# Mutating a helical minibinder against a DUF1330 protein

The starting design was a 70-residue helical minibinder, and its target was a DUF1330 domain-containing protein from Betaproteobacteria. All structures and binding outcomes here were computed, and none was measured.

Target sequence: MSAYLVALITVTNQEKFLEYATLSAATAERYGAKFVIRGRDIEVVEGEMPHSRVVILEFKDKNMAKVFFDSPEYAQAKEVRREACDFHAFIVEGVETVRFS

Starting design: SEDEREKRELDYIFSVLLAELEDAYEDGISKSTLHSFVKKIIKFLSKKYSNPELVEEFYERLEEAIEKLR

Co-folded model of the target and the binder:
């Protein structure tokens, strides 16, 4: 069952965010993550969405998403991230897209 | 091999950074400033990746991409 790491981001330092993006992308590749959404063009249709970016990474399962987030390589990216953006994230499991009865 | 792994990682980083550079440009960051940011990133990547030809190719691709921004 595919799993998704969803991040809600507000960039506060553009240079540091590019550094973070470099480190996090390298780590994402190593852990088999796929960007399924990397977007700033958010259209709010109801309620409030106080963040300017949504990133969704797809992993083969929830365990791999946790391994990625807790990895030593991502820990290096987290240090740069502190100066780069406001960051909120969670992991959710997907659903089967083919079967329902 | 190590070269194949480094190439895969750099290609992945390139696609992410290209999108981020485009976003920064849309937000008003000049091409000159983007080139400065890329130079710092390349210094870091040169320490992390062992094949200098792969890192130089990556650098050239980013520099060309910045110049094509509209």
């Amino acid at each position: 069952m595919s799993a998704y790491l969803v991040a809600l981001i507000t960039v506060t330092n553009q240079e540091k965010f590019l550094e973070y993006a470099t480190l996090s992308a390298a780590t994402a590749e190593r852990y088999g993550a796929k960007f399924v959404i990397r977007g700033r063009d958010i259209e709010v249709v109801e309620g409030e969405m106080p963040h300017s970016r949504v990133v969704i990474l797809e992993f083969k399962d929830k365990n791999m998403a946790k391994v990625f987030f807790d990895s030593p390589e991502y820990a290096q990216a987290k240090e740069v991230r502190r100066e780069a953006c406001d960051f909120h994230a969670f992991i959710v499991e997907g659903v089967e897209t083919v079967r329902f009865s | 091999s190590e070269d194949e792994r480094e190439k895969r990682e750099l290609d992945y980083i390139f696609s992410v950074l290209l999108a981020e550079l485009e976003d920064a440009y849309e937000d008003g960051i000049s091409k000159s400033t983007l080139h400065s940011f890329v130079k710092k990133i390349i210094k870091f990547l040169s320490k992390k990746y062992s094949n200098p030809e792969l890192v130089e190719e990556f650098y050239e691709r980013l520099e060309e991409a910045i110049e094509k921004l509209r």

The binder laid its first two helices against a helical stretch of the target running from Q14 to R30. Binder residues I13, V16, L17, L21, F37, I41, F44 and L45 covered a largely nonpolar strip that included target L18, T22, L23, A25 and A26. On one side, binder E20, D23, E26 and D27 formed salt bridges with a cluster of target arginines: R38, R40 and R53. Elsewhere, binder R8, E9 and K40 paired with target E29, R30 and E15, respectively.

Each design was built from the reference, the best design up to that point, and compared with it. All mutations were in the binder, and target residues are marked as such.

## Design 1: E9→F/A19→P/K40→R

E9 had formed a salt bridge with target R30, A19 had touched target R38, and K40 had paired with target E15. For these three mutations, the model expected binding to fall, and the starting design remained the reference.

F9 lay against target A26 and E29 but had no charge to offer R30, while the arginine at position 40 only grazed target E15. P19 contacted target R40, though a proline within a helix removes a backbone hydrogen bond. Lost charge pairing and helix strain were both plausible causes.

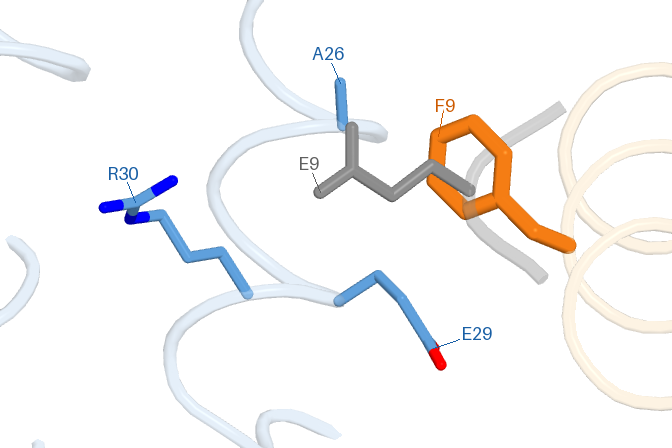
E9→F beside target A26, E29 and R30, with the old side chain in gray, the new one in orange and target residues in blue. Only one of the repeated predictions is pictured each time, with dashes for its possible hydrogen bonds; the text goes by what most predictions agree on, which may be fewer bonds.

## Design 2: I13→V/I41→L

I13 had rested on target T22, A25 and A26, and I41 on target L18 and T22. For this binder, the pair was predicted to help binding, and it was carried into the new reference.

V13 kept the same partners with one carbon fewer, while L41 lay against target E19 and T22. Binder E9 also reached target A26, L17 reached target A21, and K48 hydrogen-bonded to target Q76. The reshaped side chains may have let the helices seat better, though neither mutation was tested alone.

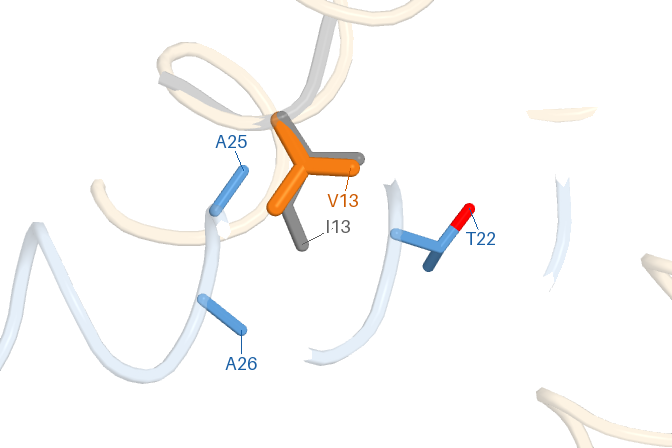
I13→V with target T22, A25 and A26.

## Design 3: Y12→A/A24→L/F37→Y

Y12 had covered target A25, E29 and F35 and hydrogen-bonded to the backbone of target A33. A24 had touched target Q14, and F37 had met target Q14, E15 and L18. In the prediction, this variant performed better than the reference and replaced it.

A12 retained only target E29, and Y37 stayed on target E15 and L18. L24 extended to target L18 as well as Q14, and binder E20 also came into contact with that leucine. Fuller burial of target L18 may have outweighed the lost tyrosine contacts, but the gain could not be assigned to one mutation.

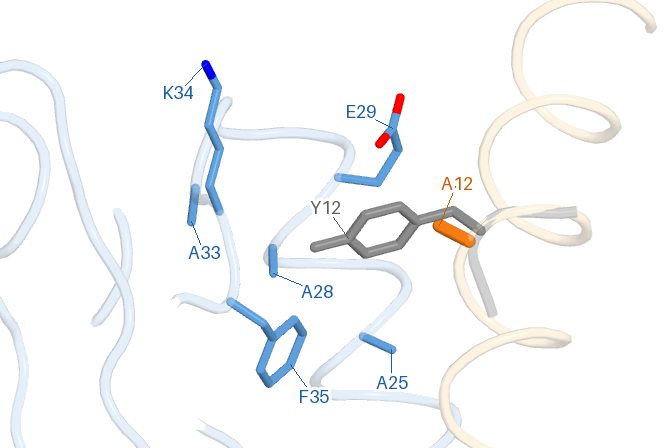
Y12→A with target A25, A28, E29, A33, K34 and F35.

## Design 4: R8→H

In the reference, R8 only brushed target E29. With histidine there, the model expected binding to hold, and R8 was retained.

H8 was just as marginal. The salt bridge of the starting design had already faded, so there was probably little to lose.

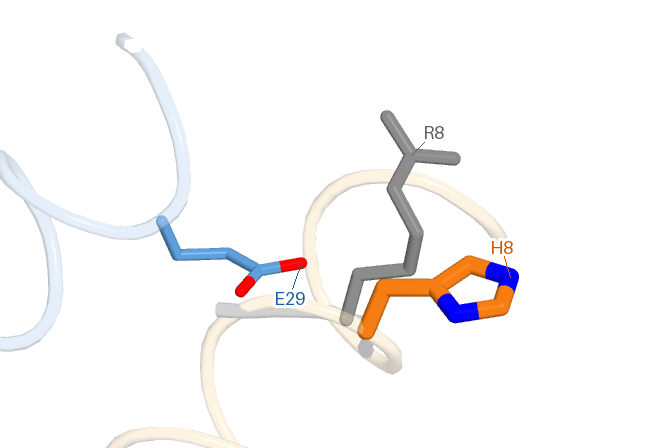
R8→H near target E29.

## Design 5: R5→K/L21→M

R5 had sat near the like-charged target R30, and L21 had made slight contact with target L18. These mutations were predicted to be binding-neutral and were not kept.

K5 had no lasting partner on the target, M21 still only skimmed target L18, and binder I29 gained a contact with target Q14. Both swaps preserved the general chemistry, which may explain the unchanged result.

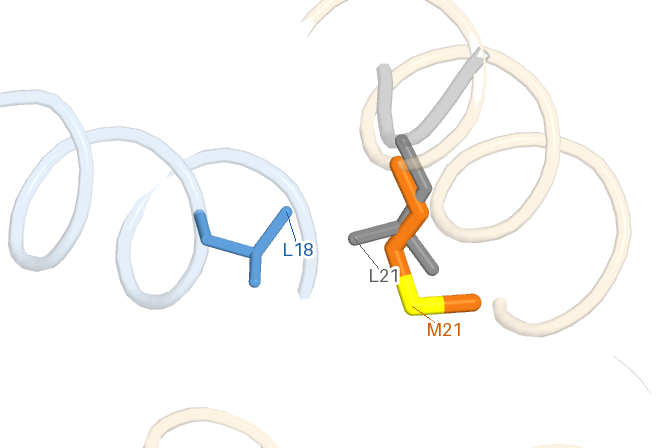
L21→M beside target L18.

## Design 6: R8→Q/D27→H/Y37→F

R8 had grazed target E29, D27 had formed a salt bridge with target R40, and Y37 had lain on target E15 and L18. Against the target, the modelled variant performed worse than the reference and was dropped.

Q8 and F37 kept their predecessors' contacts, whereas H27 disengaged. The missing salt bridge was the most visible explanation, although removing the tyrosine hydroxyl could also have mattered.

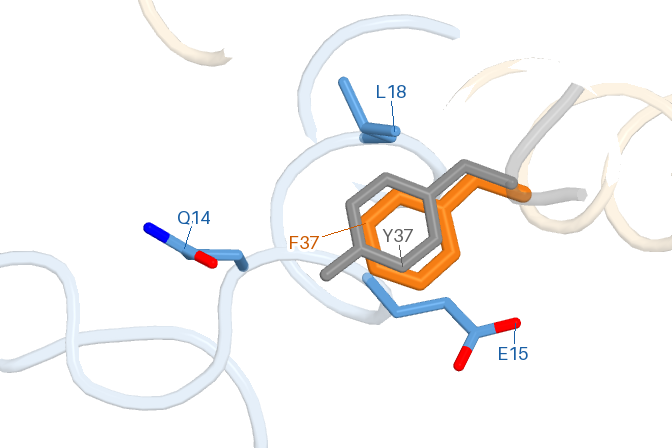
Y37→F with target Q14, E15 and L18.

## Design 7: R8→V

The arginine at position 8 lay at the fringe of target E29. For R8→V, binding was expected to hold, so the reference stood.

V8 made firmer contact with target E29, to no evident benefit. Together with R8→H, this suggested a tolerant edge position.

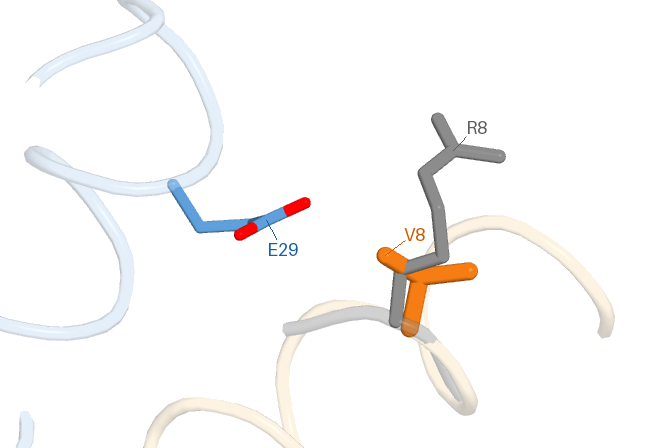
R8→V next to target E29.

## Design 8: E9→S/E20→A/D27→G

All three original residues were acids paired with target arginines: E9 with R30, E20 with R38 and R53, and D27 with R40. E20 also lay against target F17 and L18. This combination was predicted to hinder binding severely and was discarded.

S9 and A20 made only glancing contacts, and G27 made no stable one. Binder D23 picked up target R53, apparently without compensating. Stripping so much negative charge from opposite a basic surface probably drove the large loss.

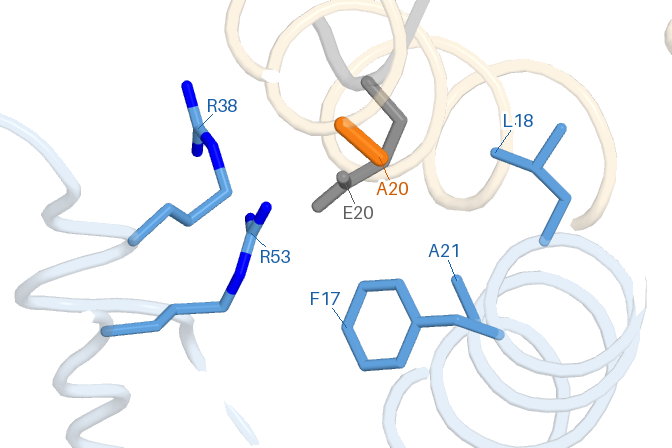
E20→A with target F17, L18, A21, R38 and R53.

## Design 9: E20→N/L45→K

E20 had bridged target R38 and R53 while touching target F17 and L18, and L45 had rested on target T22. The variant performed worse than the reference in the model and was not kept.

N20 hydrogen-bonded to target R53 and still touched L18, but lost F17 and the salt bridges. K45 remained on target T22. A shorter, neutral amide was likely a poor substitute for glutamate, and the lysine's charge may have added a cost.

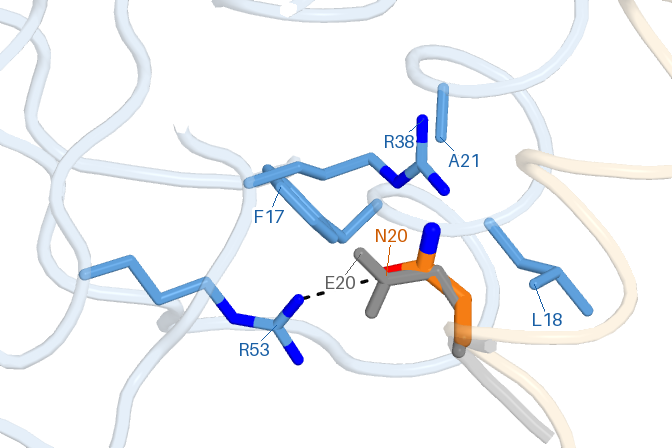
E20→N among target F17, L18, A21, R38 and R53.

## Design 10: E20→V/K40→Y/L41→Q

E20 had paired with target R38 and R53, K40 had paired with target E15, and L41 had touched target E19. The model expected binding to fall, leaving the reference unchanged.

V20 preserved the contacts with target F17 and L18 but could form no salt bridge, and Y40 gave up target E15 for a faint touch on E19. Q41 met target L18 and E19 and hydrogen-bonded to T22, while binder L24 slipped off target L18. The added hydrogen bond apparently did not repay the lost charge pairs.

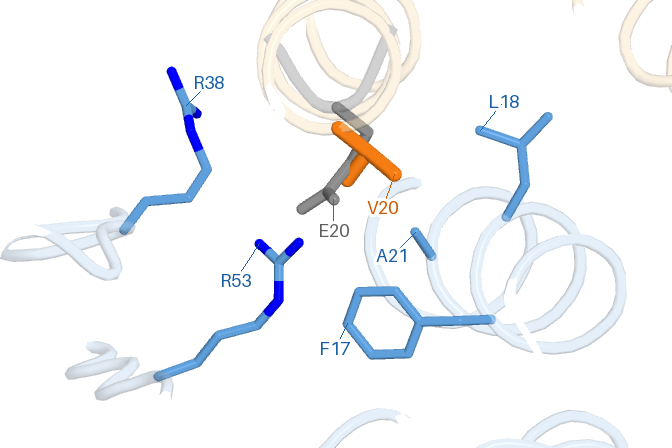
E20→V with target F17, L18, A21, R38 and R53.

## Design 11: L45→Q/Y49→N

L45 had contacted target T22, and Y49, in a loop, had brushed target A26. For this binder, the two mutations were computed to be binding-neutral and were not adopted.

Q45 loosened from target T22, and N49 lost touch with the target. Binder L17 gained target T22, and L41 gained target L18 as L24 lost it. Either these shifts compensated or the two mutated positions contributed little.

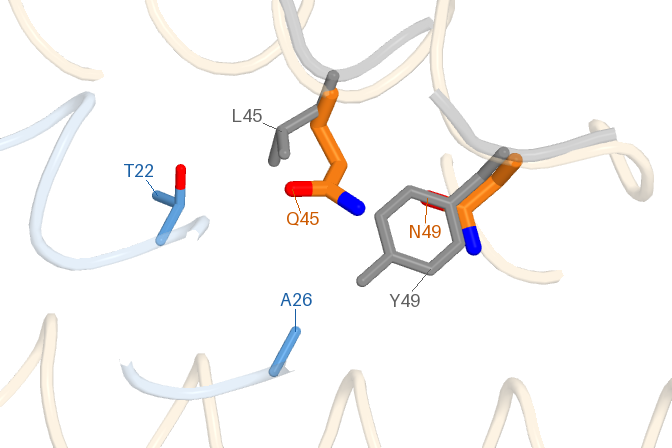
L45→Q and Y49→N with target T22 and A26.

## Design 12: F44→L

F44 had lain against target E19 and L23. The F44→L variant was predicted to perform better than the reference and became the new one.

L44 touched only target L23, and binder K48 lost its hydrogen bond to target Q76. However, binder L21 and L41 both closed onto target L18, and E9 pressed against target R30. This single mutation suggested that the aromatic ring had been slightly too bulky, and that leucine let the rest of the interface settle.

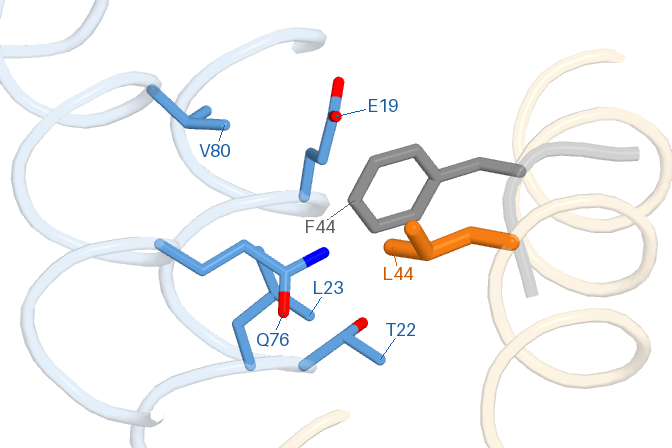
F44→L with target E19, T22, L23, Q76 and V80.

## Design 13: V13→Y/L21→P/L41→A

V13 had fitted against target T22, A25 and A26, L21 against target L18, and L41 against target L18 and E19. For this set, the model expected binding to fall sharply, and it was not carried forward.

Y13 kept only target A25, and neighboring binder V16 lost target A25 and R38. P21 still touched target L18, but A41 traded that residue for target T22. The tyrosine may have wedged the helices apart, the proline may have distorted the first helix, and the alanine probably left a gap.

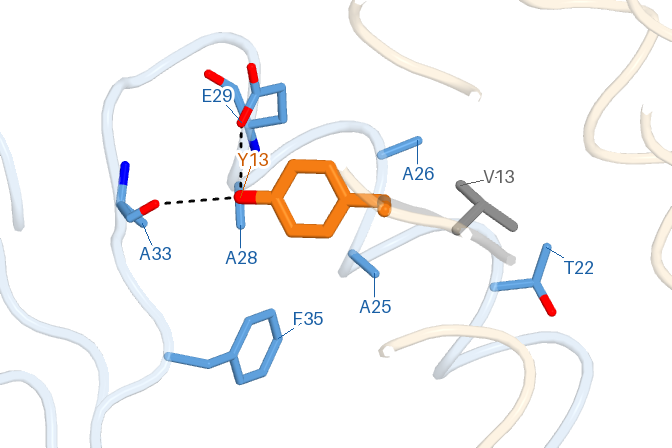
V13→Y with target T22, A25, A26, A28, E29, A33 and F35.

## Design 14: E20→A/Y37→M/K40→L

In the current reference, E20 touched target F17 and L18 and paired with target R53. Y37 covered target E15 and L18, and K40 paired with target E15. These mutations were predicted to hinder binding greatly, and the reference was retained.

A20 scarcely reached target L18, L40 had no steady partner, and M37 kept the tyrosine's contacts. As in design 8, a large loss accompanied alanine at position 20 and the removal of further charge pairing.

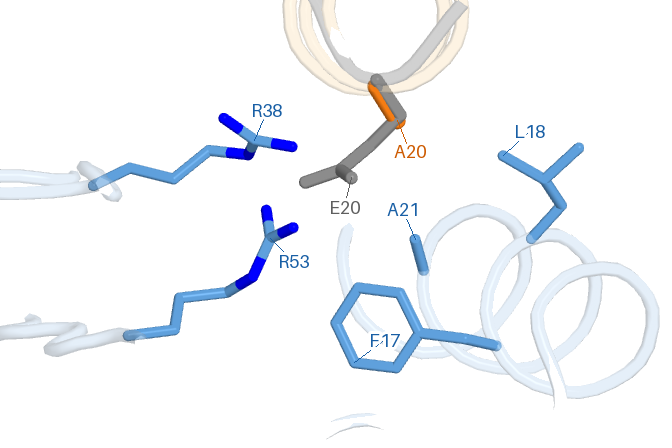
E20→A beside target F17, L18, A21, R38 and R53.

## Design 15: E20→M

E20 combined nonpolar contact with target F17 and L18 and a salt bridge to target R53. The modelled E20→M variant performed worse than the reference and was set aside.

M20 kept both nonpolar partners and added target A21, while binder D23 took up target R53. Because methionine preserved the packing and nothing else was mutated, this was the clearest indication that the negative charge at position 20 mattered.

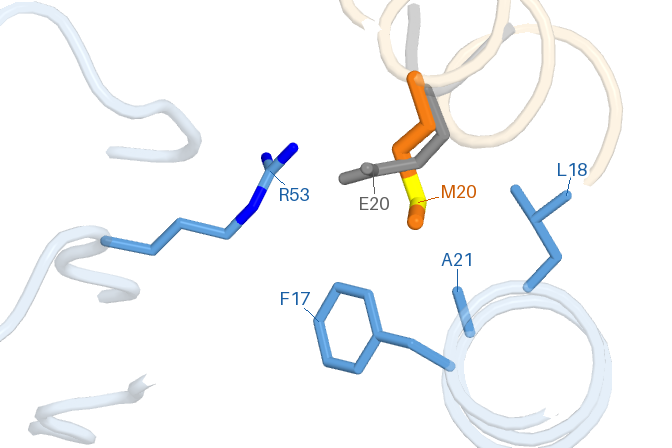
E20→M with target F17, L18, A21 and R53.

## Design 16: Y49→F

Y49 had only skimmed target A26. For Y49→F, the model expected binding to hold, and the tyrosine stayed.

F49 was equally peripheral, so the hydroxyl seemed dispensable. Binder L21 lost its contact with target L18 without an apparent penalty.

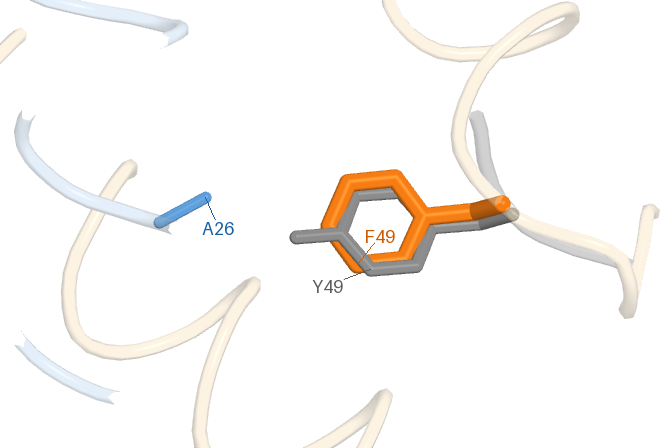
Y49→F near target A26.

## Design 17: D11→N/K48→I/E67→D

D11 and E67 had no persistent contact with the target, while K48 touched target A26 close to the like-charged R30. The combination was predicted to be binding-neutral and was not kept.

N11 and D67 stayed out of the interface, I48 grazed target L23, and binder E20 lost target F17. Any relief from charge repulsion may have been offset by the weaker packing.

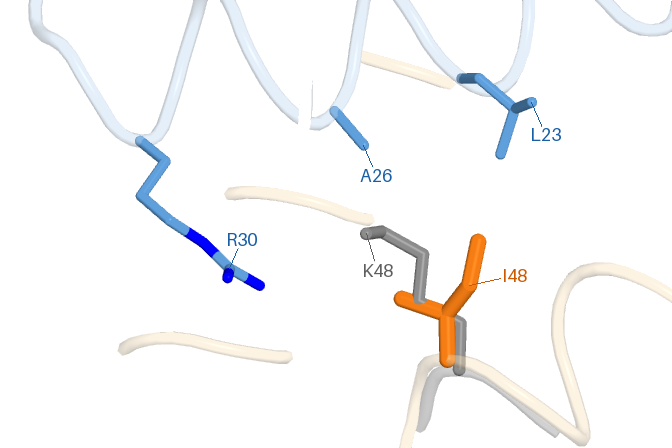
K48→I with target L23, A26 and R30.

## Design 18: E2→R

E2, at the beginning of the first helix, had no regular partner on the target. In the prediction, the E2→R variant performed on par with the reference, which was left as it was.

R2 did not engage either, so the charge reversal was probably too remote to matter.

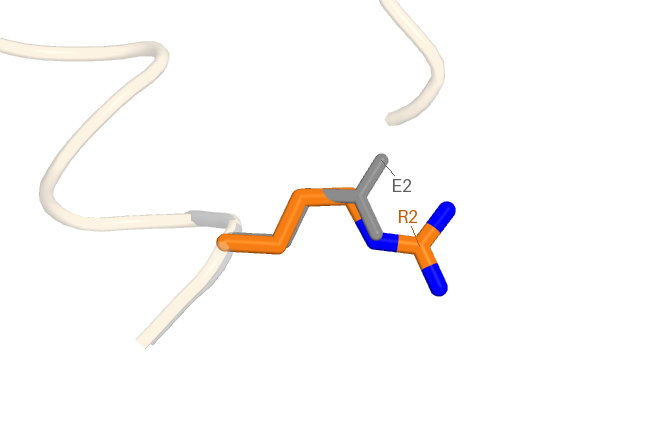
E2→R, with no target residue close enough to be drawn.

## The best design

Design 12 was the best overall, carrying Y12→A/I13→V/A24→L/F37→Y/I41→L/F44→L. It was predicted to bind far better than the starting design, and its interface was modelled with confidence.

Final sequence: SEDEREKRELDAVFSVLLAELEDLYEDGISKSTLHSYVKKLIKLLSKKYSNPELVEEFYERLEEAIEKLR

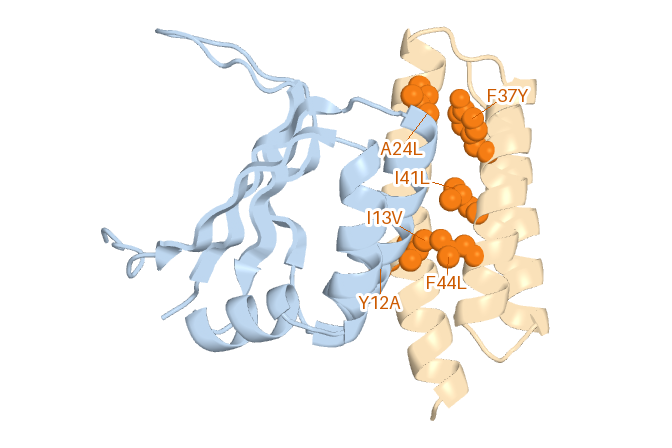
The whole final complex, with the target in pale blue, the binder in pale orange and the side chains that differ from the start as orange spheres.

## What this target wants from a binder

The predictions favored acids facing the target's arginines, above all glutamate at binder position 20, lying across target F17 and L18 and pairing with R53. Every design that replaced it fared worse. Binder D23 and D27 paired with target R40, E9 with target R30, and K40 with target E15. The last three of these bridges were removed only in combinations, all unfavorable, so their individual worth remained uncertain.

Along the nonpolar strip, the predictions favored modest aliphatic side chains: valines at 13 and 16 against target A25, and leucine at 44 against target L23, where it outperformed phenylalanine. Binder L21, L24, Y37 and L41 surrounded target L18. Positions 2, 8 and 49 tolerated the substitutions tried and offered no gain.

The main thing to avoid was trading the acid at position 20 for a neutral side chain, even one that packed well. Helical prolines and a bulky ring at position 13 also looked unfavorable, though they were seen only alongside other mutations. A close fit with matched charges appeared to count for more than side-chain size.